The target was a DUF2853 domain-containing protein.

Target sequence: MADASAYAENIKKYANGGYNQAAAEKIVGHLGIALRNKDSSIVACSDSGELDRVREKWCRGKLGLAEKQGELDAAIKTICDRMSAEGGQKSRVTFYYLLAEHFGKLPELGS

Starting antibody Fv, with the heavy chain (HC) and light chain (LC) each numbered sequentially: VH: EVQLVQSGAEVKKPGSSVKVSCKASGYTFSTYAISWVRQAPGQGLEWMGEIYPLIGTAYYAQKFQGRVTITADESTSTAYMELSSLRSEDTAVYYCARWAIERDSLQYWGQGTLVTVSS VL: NFMLTQPHSVSESPGKTVTISCTRSSGSIRRYFVQWYQQRPGSAPTTVIYRNNQRPSGVPDRFSGSIDSSSNSASLTISGLKTEDEADYYCQSIDWTTNSGVFGGGTKLTVL

Here is the predicted structure of the unmutated complex.
């Protein structure tokens, strides 16, 4: 079981609902060794190629979201804006968690 | 109450352009896409394109690529569709409609704007 | 790009059941949600089914939607037909590559 404890406070800072630890652990496990690299452990909202990858790999791939591209991109923008206080250091774990929360996928992830 | 109120009917000459407005009220304008759909007399619905005001991105049906421009003005909560190089076959009722994220459907429709293209 | 094909017209008597088909020309019908719209003459369309089989508030439960993967089609079924159901019906689905909301050609329902 992946340990998400290092990310819990940052997630709680932005989450709308209660903290779903099991979902956070699934996200950490999903990201795997990418979290060992500083650049791949953060999301750069100014990098359209990276945001395209978040949409395709996380939203469509792992979360199974069937929404139109514009809907997914609008949600990504919303999360970018919500995490603006982080600047260029937006935690990828938190970002992925907030997207899952936005689309009501946390219970499914945490099961 | 969600409302989409469109600009009035227009009569245009071939080769000119038309710009139809769609003023939205009753919700936060930036949170929903606005789609444009036309219907020629006696014909079916034809999707033209849509805009996501939050991100400023518009998407177009291939048939209209290069002739249609869809924009949004957040300060007035108004979307616009401009169709250029008009031909007689562009005579139609033009609708704006709001895409509902939670329903994946066009839930609210404007009243329609008749554009007649004739010499 | 893909097309959605509907019968041009269907008719049936009050109280009976009608099914309107919507066949997708390419790509799986099951991969994307299908919506159904009703349009009465002189009016803007209204949604009667979204996400394949969900009804908006106010739409009678005699309207139902379904998906058939083997025929690559969606269906709108209206049971207990009423004369007020006489209208044009359009299916719609999306194309992820263009983010477009393609409509079917429409079906005129006559209730005799």
């Amino acid at each position: 079981m992946a340990d998400a404890s290092a990310y819990a406070e940052n997630i709680k800072k932005y989450a709308n609902g209660g903290y779903n630890q099991a979902a956070a652990e699934k996200i950490v496990g999903h990201l795997g060794i990418a979290l060992r690299n500083k650049d791949s452990s953060i999301v750069a909202c100014s990098d359209s190629g990276e945001l395209d990858r978040v949409r395709e790999k996380w939203c469509r791939g792992k979360l199974g979201l069937a929404e139109k591209q514009g809907e997914l991109d609008a949600a990504i923008k919303t999360i970018c804006d919500r995490m603006s206080a982080e600047g260029g250091q937006k935690s990828r774990v938190t970002f992925y968690y907030l997207l899952a929360e936005h689309f009501g996928k946390l219970p499914e992830l945490g099961s | 109450e969600v409302q989409l109120v469109q600009s009035g009917a227009e009569v245009k000459k071939p080769g000119s352009s038309v710009k139809v407005s769609c003023k939205a009220s009753g919700y936060t304008f930036s949170t929903y896409a606005i789609s444009w759909v036309r219907q020629a007399p006696g014909q079916g619905l034809e999707w033209m394109g849509e805009i996501y005001p939050l991100i400023g991105t518009a998407y177009y049906a291939q048939k209209f690529q290069g002739r249609v421009t869809i924009t949004a003005d957040e300060s007035t909560s108004t979307a616009y569709m401009e169709l250029s190089s008009l031909r007689s076959e562009d005579t139609a009722v033009y609708y704006c409609a709001r895409w509902a994220i939670e329903r994946d459907s066009l839930q609210y429709w404007g009243q329609g704007t008749l554009v007649t293209v004739s010499s | 790009n893909f097309m959605l094909t509907q019968p041009h017209s269907v008719s049936e008597s009050p109280g009976k059941t009608v099914t309107i088909s919507c066949t997708r020309s390419s790509g799986s019908i099951r991969r994307y949600f299908v919506q159904w719209y009703q349009q009465r003459p002189g009016s803007a369309p209204t949604t009667v089914i979204y996400r394949n089989n969900q009804r908006p508030s106010g739409v009678p439960d005699r309207f139902s939607g379904s998906i058939d993967s083997s025929s690559n089609s969606a269906s709108l079924t209206i049971s207990g037909l009423k004369t007020e159901d006489e209208a044009d019906y359009y299916c719609q689905s999306i194309d992820w590559t263009t983010n477009s909301g393609v409509f079917g050609g429409g079906t005129k329902l006559t209730v005799l």

Every structure and every effect on binding below came from a model's prediction of the interface, and none was measured.

Round 1 made two replacements, HC L54I + LC G101T. The leucine rested against the target's helical residues A74 and K77, while the glycine had no consistent partner. The predicted effect was positive, and the pair became the baseline. HC I54 kept the old contacts and also reached target T78, and LC T101 hydrogen-bonded to target K68, although HC W99 lost touch with that lysine. Either the reshaped hydrophobic side chain or the added hydroxyl could have been responsible.

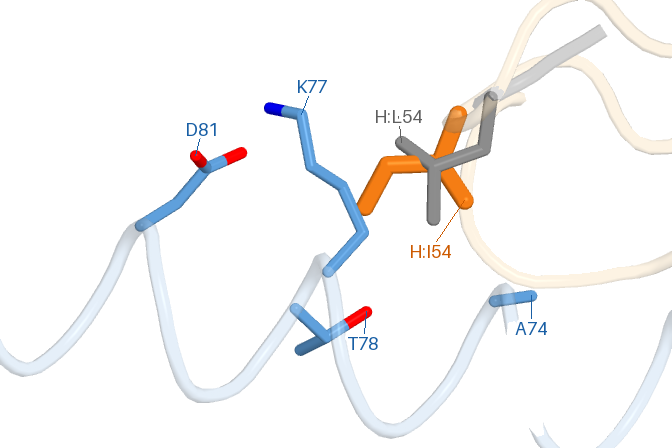
HC L54I, with the old side chain in gray, the new one in orange and target A74, K77, T78 and D81 in blue. Here and below, any dashes link polar atoms that lie close in one sampled model; the discussion ignores those that don't recur across predictions.

Round 2 tried HC Y52W + LC I94Y. The tyrosine lay across target G70 and E71, and the isoleucine against target K68. This variant came out far behind in the prediction. The model could not place it with confidence, perhaps because the larger rings crowded a close-fitting surface.

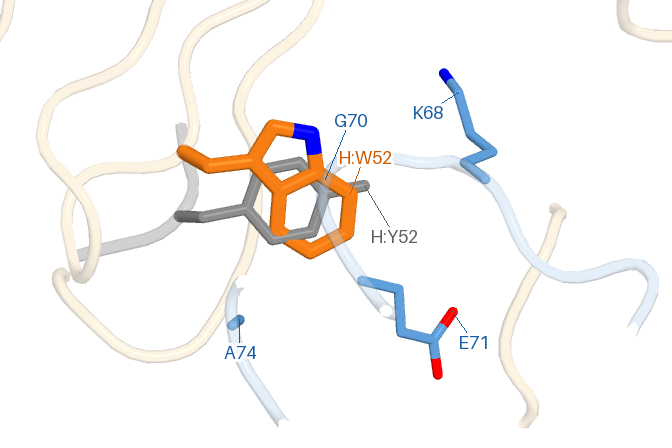
HC Y52W beside target K68, G70, E71 and A74.

In round 3, HC A33D replaced an alanine that just grazed target E71. The result was a much poorer predicted binder, with no reliable placement. A plausible reason is that aspartate put a negative charge right beside the target's glutamate.

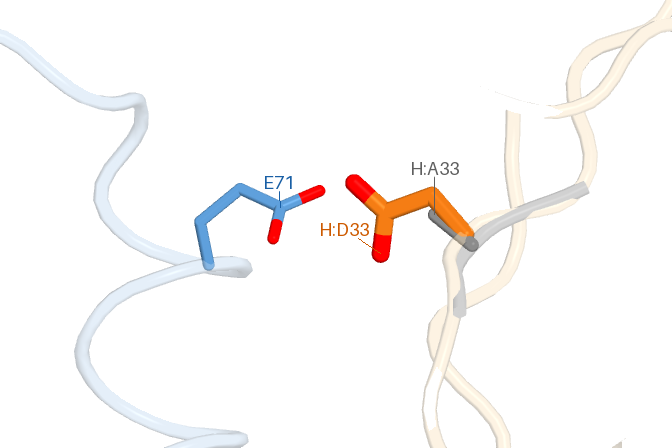
HC A33D overlaid on the baseline's pose, next to target E71.

Round 4 tested LC W96S in the third light-chain binding loop, where tryptophan leaned on target R60 and A66. The predicted effect was strongly positive, and the serine joined the baseline. It hydrogen-bonded to target R60 through both side chain and backbone, and also to the backbone of target E67 and Q69. HC W99 regained its contact with target K68. The small polar residue probably let the loop settle against bonding partners that the bulky ring had left unused.

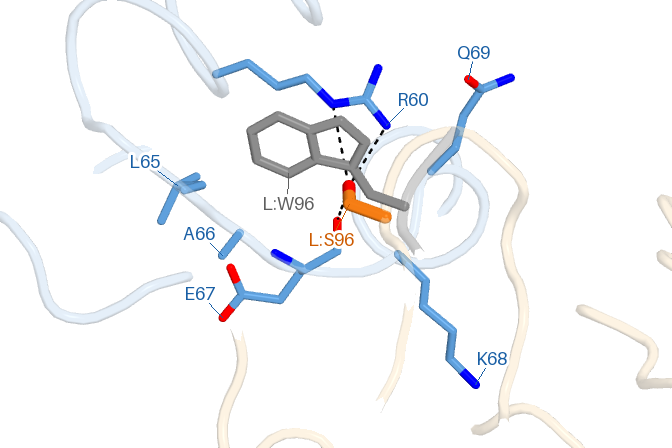
LC W96S among target R60, A66, E67, K68 and Q69.

Round 5 combined LC R31K + LC N99D. The arginine only brushed target A66, whereas the asparagine sat against target K68 and hydrogen-bonded to the backbone of Q69 and G70. The pair came out behind in the prediction. LC K31 remained peripheral, and LC D99 held on to Q69 but lost K68 and G70. The bonds from LC S96 to target R60 also disappeared, as did the contact between HC W99 and K68, which suggests a disturbance spreading from position 99.

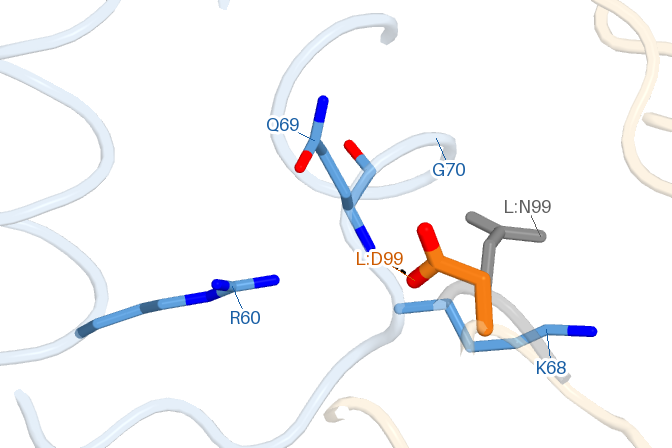
LC N99D with target R60, K68, Q69 and G70.

Round 6 tried LC I94E + LC N99D, changing two residues that flanked target K68. The predicted effect was strongly negative. Both acids still touched the lysine, but neither formed a salt bridge with it. The bond to target G70 was gone, LC S96 lost its side-chain bond to target R60, and HC I101 parted from target F103. Partly burying charges without pairing them was a likely cost.

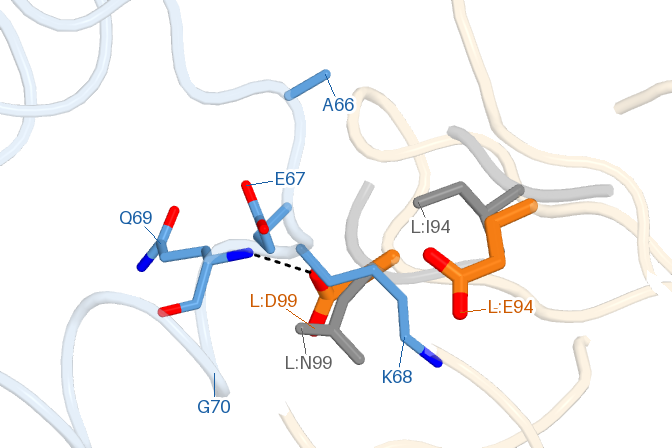
LC I94E + LC N99D along target A66 through G70.

Round 7 took LC N99D alone, again replacing the asparagine bonded to the backbone of target Q69 and G70. It was a poorer predicted binder than the baseline. Aspartate kept target K68 and Q69 but dropped G70. Although HC Y52 picked up target A74, LC S96 let go of target R60 and HC W99 of K68. The neutral amide apparently suited this backbone better than a charged group of similar shape. This replacement alone could account for round 5, while the steeper fall in round 6 points to an added cost from LC I94E.

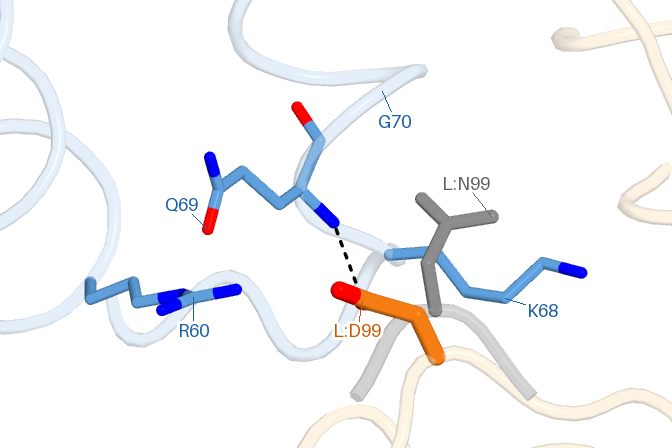
LC N99D near target R60 and the stretch from K68 to G70.

Round 8 paired LC N99D + LC T101D, where the asparagine touched target K68 and the threonine hydrogen-bonded to it. In the prediction, the variant finished far behind. LC D101 did form a salt bridge with K68, but LC D99 again missed target G70, and HC W99, HC I101 and LC S96 all lost contacts. Compared with round 7, the extra acid seemed to deepen the damage despite its salt bridge.

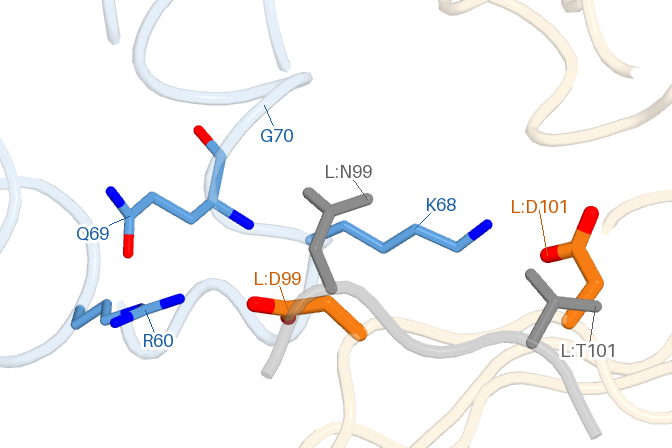
LC N99D + LC T101D with target R60, K68, Q69 and G70.

Round 9 brought HC Y52T + LC S96G. The tyrosine covered target G70 and E71, and the serine bonded to target R60, E67 and Q69. A much poorer predicted binder resulted, and the model found no trustworthy arrangement. Losing the aromatic surface, losing the serine hydroxyl or loosening the loop with glycine could each have contributed.

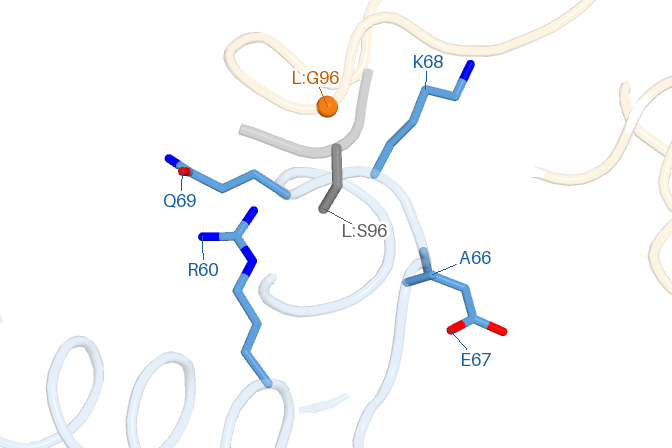
LC S96G overlaid on the baseline's pose, with target R60 and A66 through Q69.

Round 10 tested HC D104R + LC T101D. The heavy-chain aspartate sat near target E67, another negative charge, and the threonine bonded to target K68. The predicted effect was about neutral, so the baseline stayed. HC R104 formed a salt bridge with E67 and LC D101 with K68, but HC W99 lost K68 and LC S96 lost target R60. A benefit from the arginine may have been cancelled by a cost from the new aspartate.

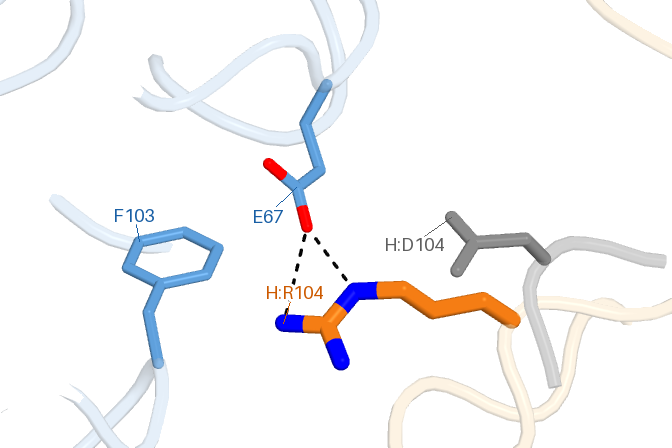
HC D104R beside target E67 and F103.

In round 11, HC Y52Q + LC I94W replaced the ring over target G70 and E71 and the isoleucine beside target K68. The variant came out far behind in the prediction. The antibody adopted a different pose, with LC W94 against target I33 and R36, and HC Q52 skimming those residues and G32. Removing one ring and inserting another presumably spoiled the original fit.

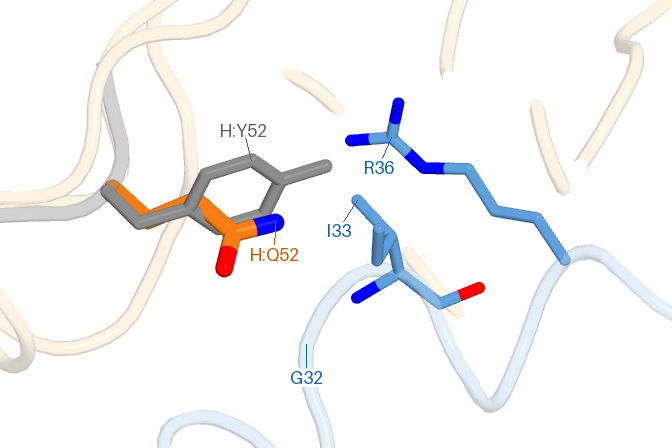
HC Y52Q near target G32, I33 and R36, with the baseline overlaid on the variant's pose.

Round 12 made HC Y52K + HC Y59T, changing tyrosines that both met target G70. The predicted effect was strongly negative, and the antibody's position became uncertain. Lysine might in principle have paired with nearby target E71, but any such attraction apparently could not make up for the missing rings.

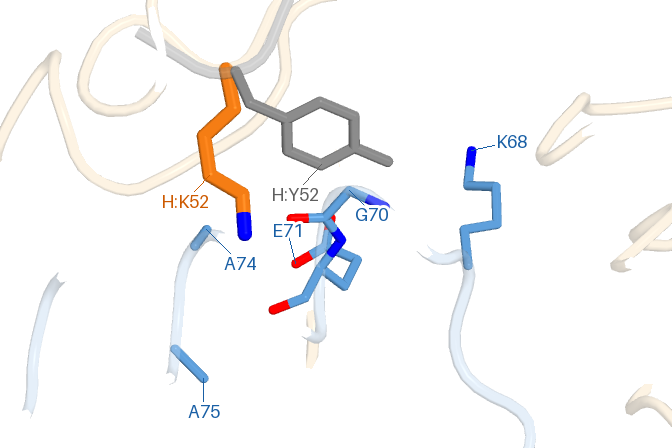
HC Y52K overlaid on the baseline's pose, with target K68, G70, E71, A74 and A75.

Round 13 changed just one of those tyrosines, with HC Y59N at the target G70 contact. This too was a much poorer predicted binder. The asparagine made no lasting contact. HC E50, Y52 and I55 gained some packing, but HC W99 came away from target K68 and E71, and LC S96 lost its backbone bond to target R60. Glycine leaves the helix backbone exposed, and a broad ring probably covered it in a way the shorter asparagine could not.

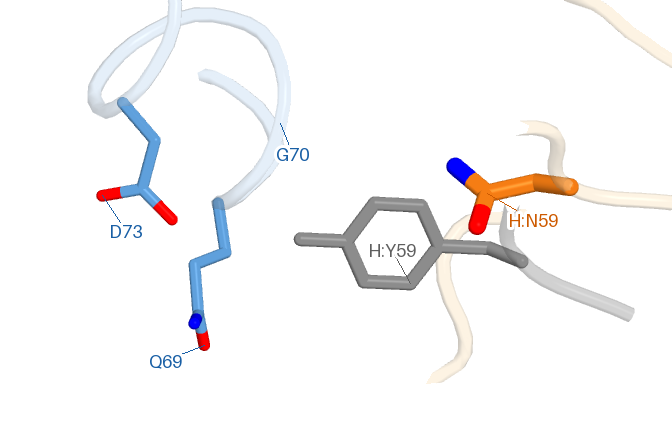
HC Y59N next to target Q69, G70 and D73.

Round 14 combined HC D104R + LC F33G. The aspartate faced the like charge of target E67, and the phenylalanine had no persistent contact with the target. The pair came out ahead in the prediction and became the baseline. HC R104 formed a salt bridge with E67, LC R51 recovered the bridge to E67 it had at the start, and LC R31 hydrogen-bonded to the backbone of target G64 and L65. Turning repulsion into attraction likely helped, and LC G33, itself out of contact, may have made room for its neighbors. Neither replacement was tested alone.

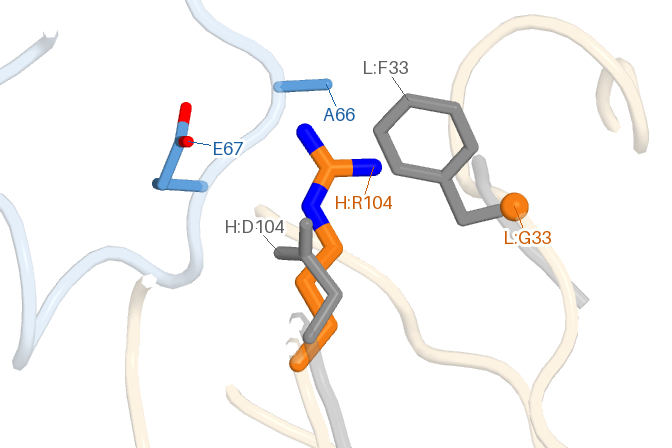
HC D104R + LC F33G with target A66 and E67.

Round 15 tried HC E50R + HC Y52T. The glutamate formed a salt bridge with target K68, and the tyrosine lay over target G70 and E71. The predicted effect was strongly negative, with no dependable model of the complex. Arginine would be expected to repel the lysine, though that cannot be separated from the loss of the ring.

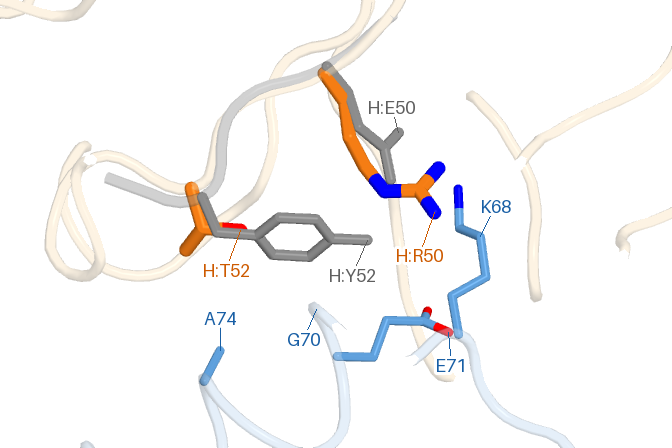
HC E50R + HC Y52T overlaid on the baseline's pose, with target K68, G70, E71 and A74.

Round 16 tested HC I101L, at an isoleucine nestled against target E67, E71 and F103. It came out roughly level in the prediction and was not carried forward. Leucine touched the same residues, while LC S96 gained contact with target A66 and HC W99 lost a hydrogen bond to E71. The site seemed to accept either branching pattern.

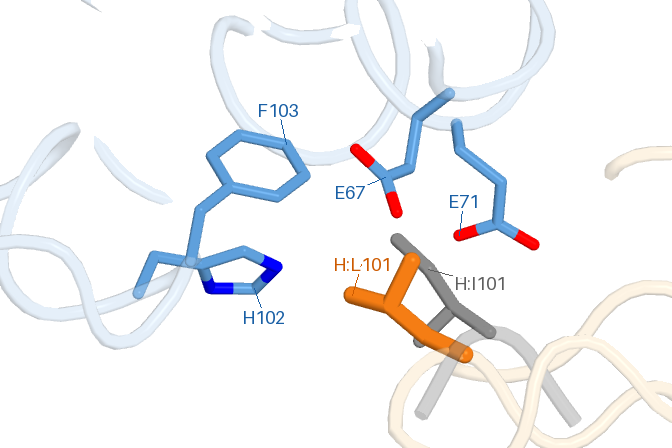
HC I101L among target E67, E71, H102 and F103.

The best design overall was the one from round 14, carrying HC L54I + HC D104R + LC F33G + LC W96S + LC G101T. It was a far better predicted binder than the start, with a confidently modelled interface.

Final sequence: VH: EVQLVQSGAEVKKPGSSVKVSCKASGYTFSTYAISWVRQAPGQGLEWMGEIYPIIGTAYYAQKFQGRVTITADESTSTAYMELSSLRSEDTAVYYCARWAIERRSLQYWGQGTLVTVSS VL: NFMLTQPHSVSESPGKTVTISCTRSSGSIRRYGVQWYQQRPGSAPTTVIYRNNQRPSGVPDRFSGSIDSSSNSASLTISGLKTEDEADYYCQSIDSTTNSTVFGGGTKLTVL

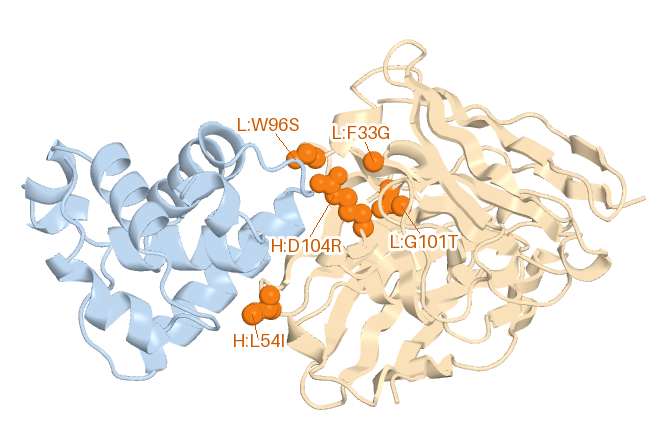
The final complex, with the target in pale blue, the antibody in pale orange and the side chains that differ from the start as orange spheres.

Taken together, the predictions favored a binder that met the target's G64 to K68 loop with well-placed polar groups. Target E67 was best matched by positive charges at HC R104 and LC R51. Target K68 suited an acid at HC E50 with neutral residues around it: HC W99 and LC I94, N99 and T101. A small serine at LC 96 and an amide at LC 99 bonded to exposed target backbone, as did LC R31, and the serine also held target R60.

Along the adjoining helix, the predictions favored tyrosines at HC 52 and 59 over target G70, with branched hydrophobic residues at HC 54 and 55 near target K77 and at HC 101 near target E71. The things to avoid were an acid at HC 33, extra acids around target K68, and a short side chain at HC 59. Every variant that replaced HC Y52, put a large ring at LC 94 or reversed the charge at HC 50 also fell far behind in the prediction, although those replacements were only ever tested in pairs.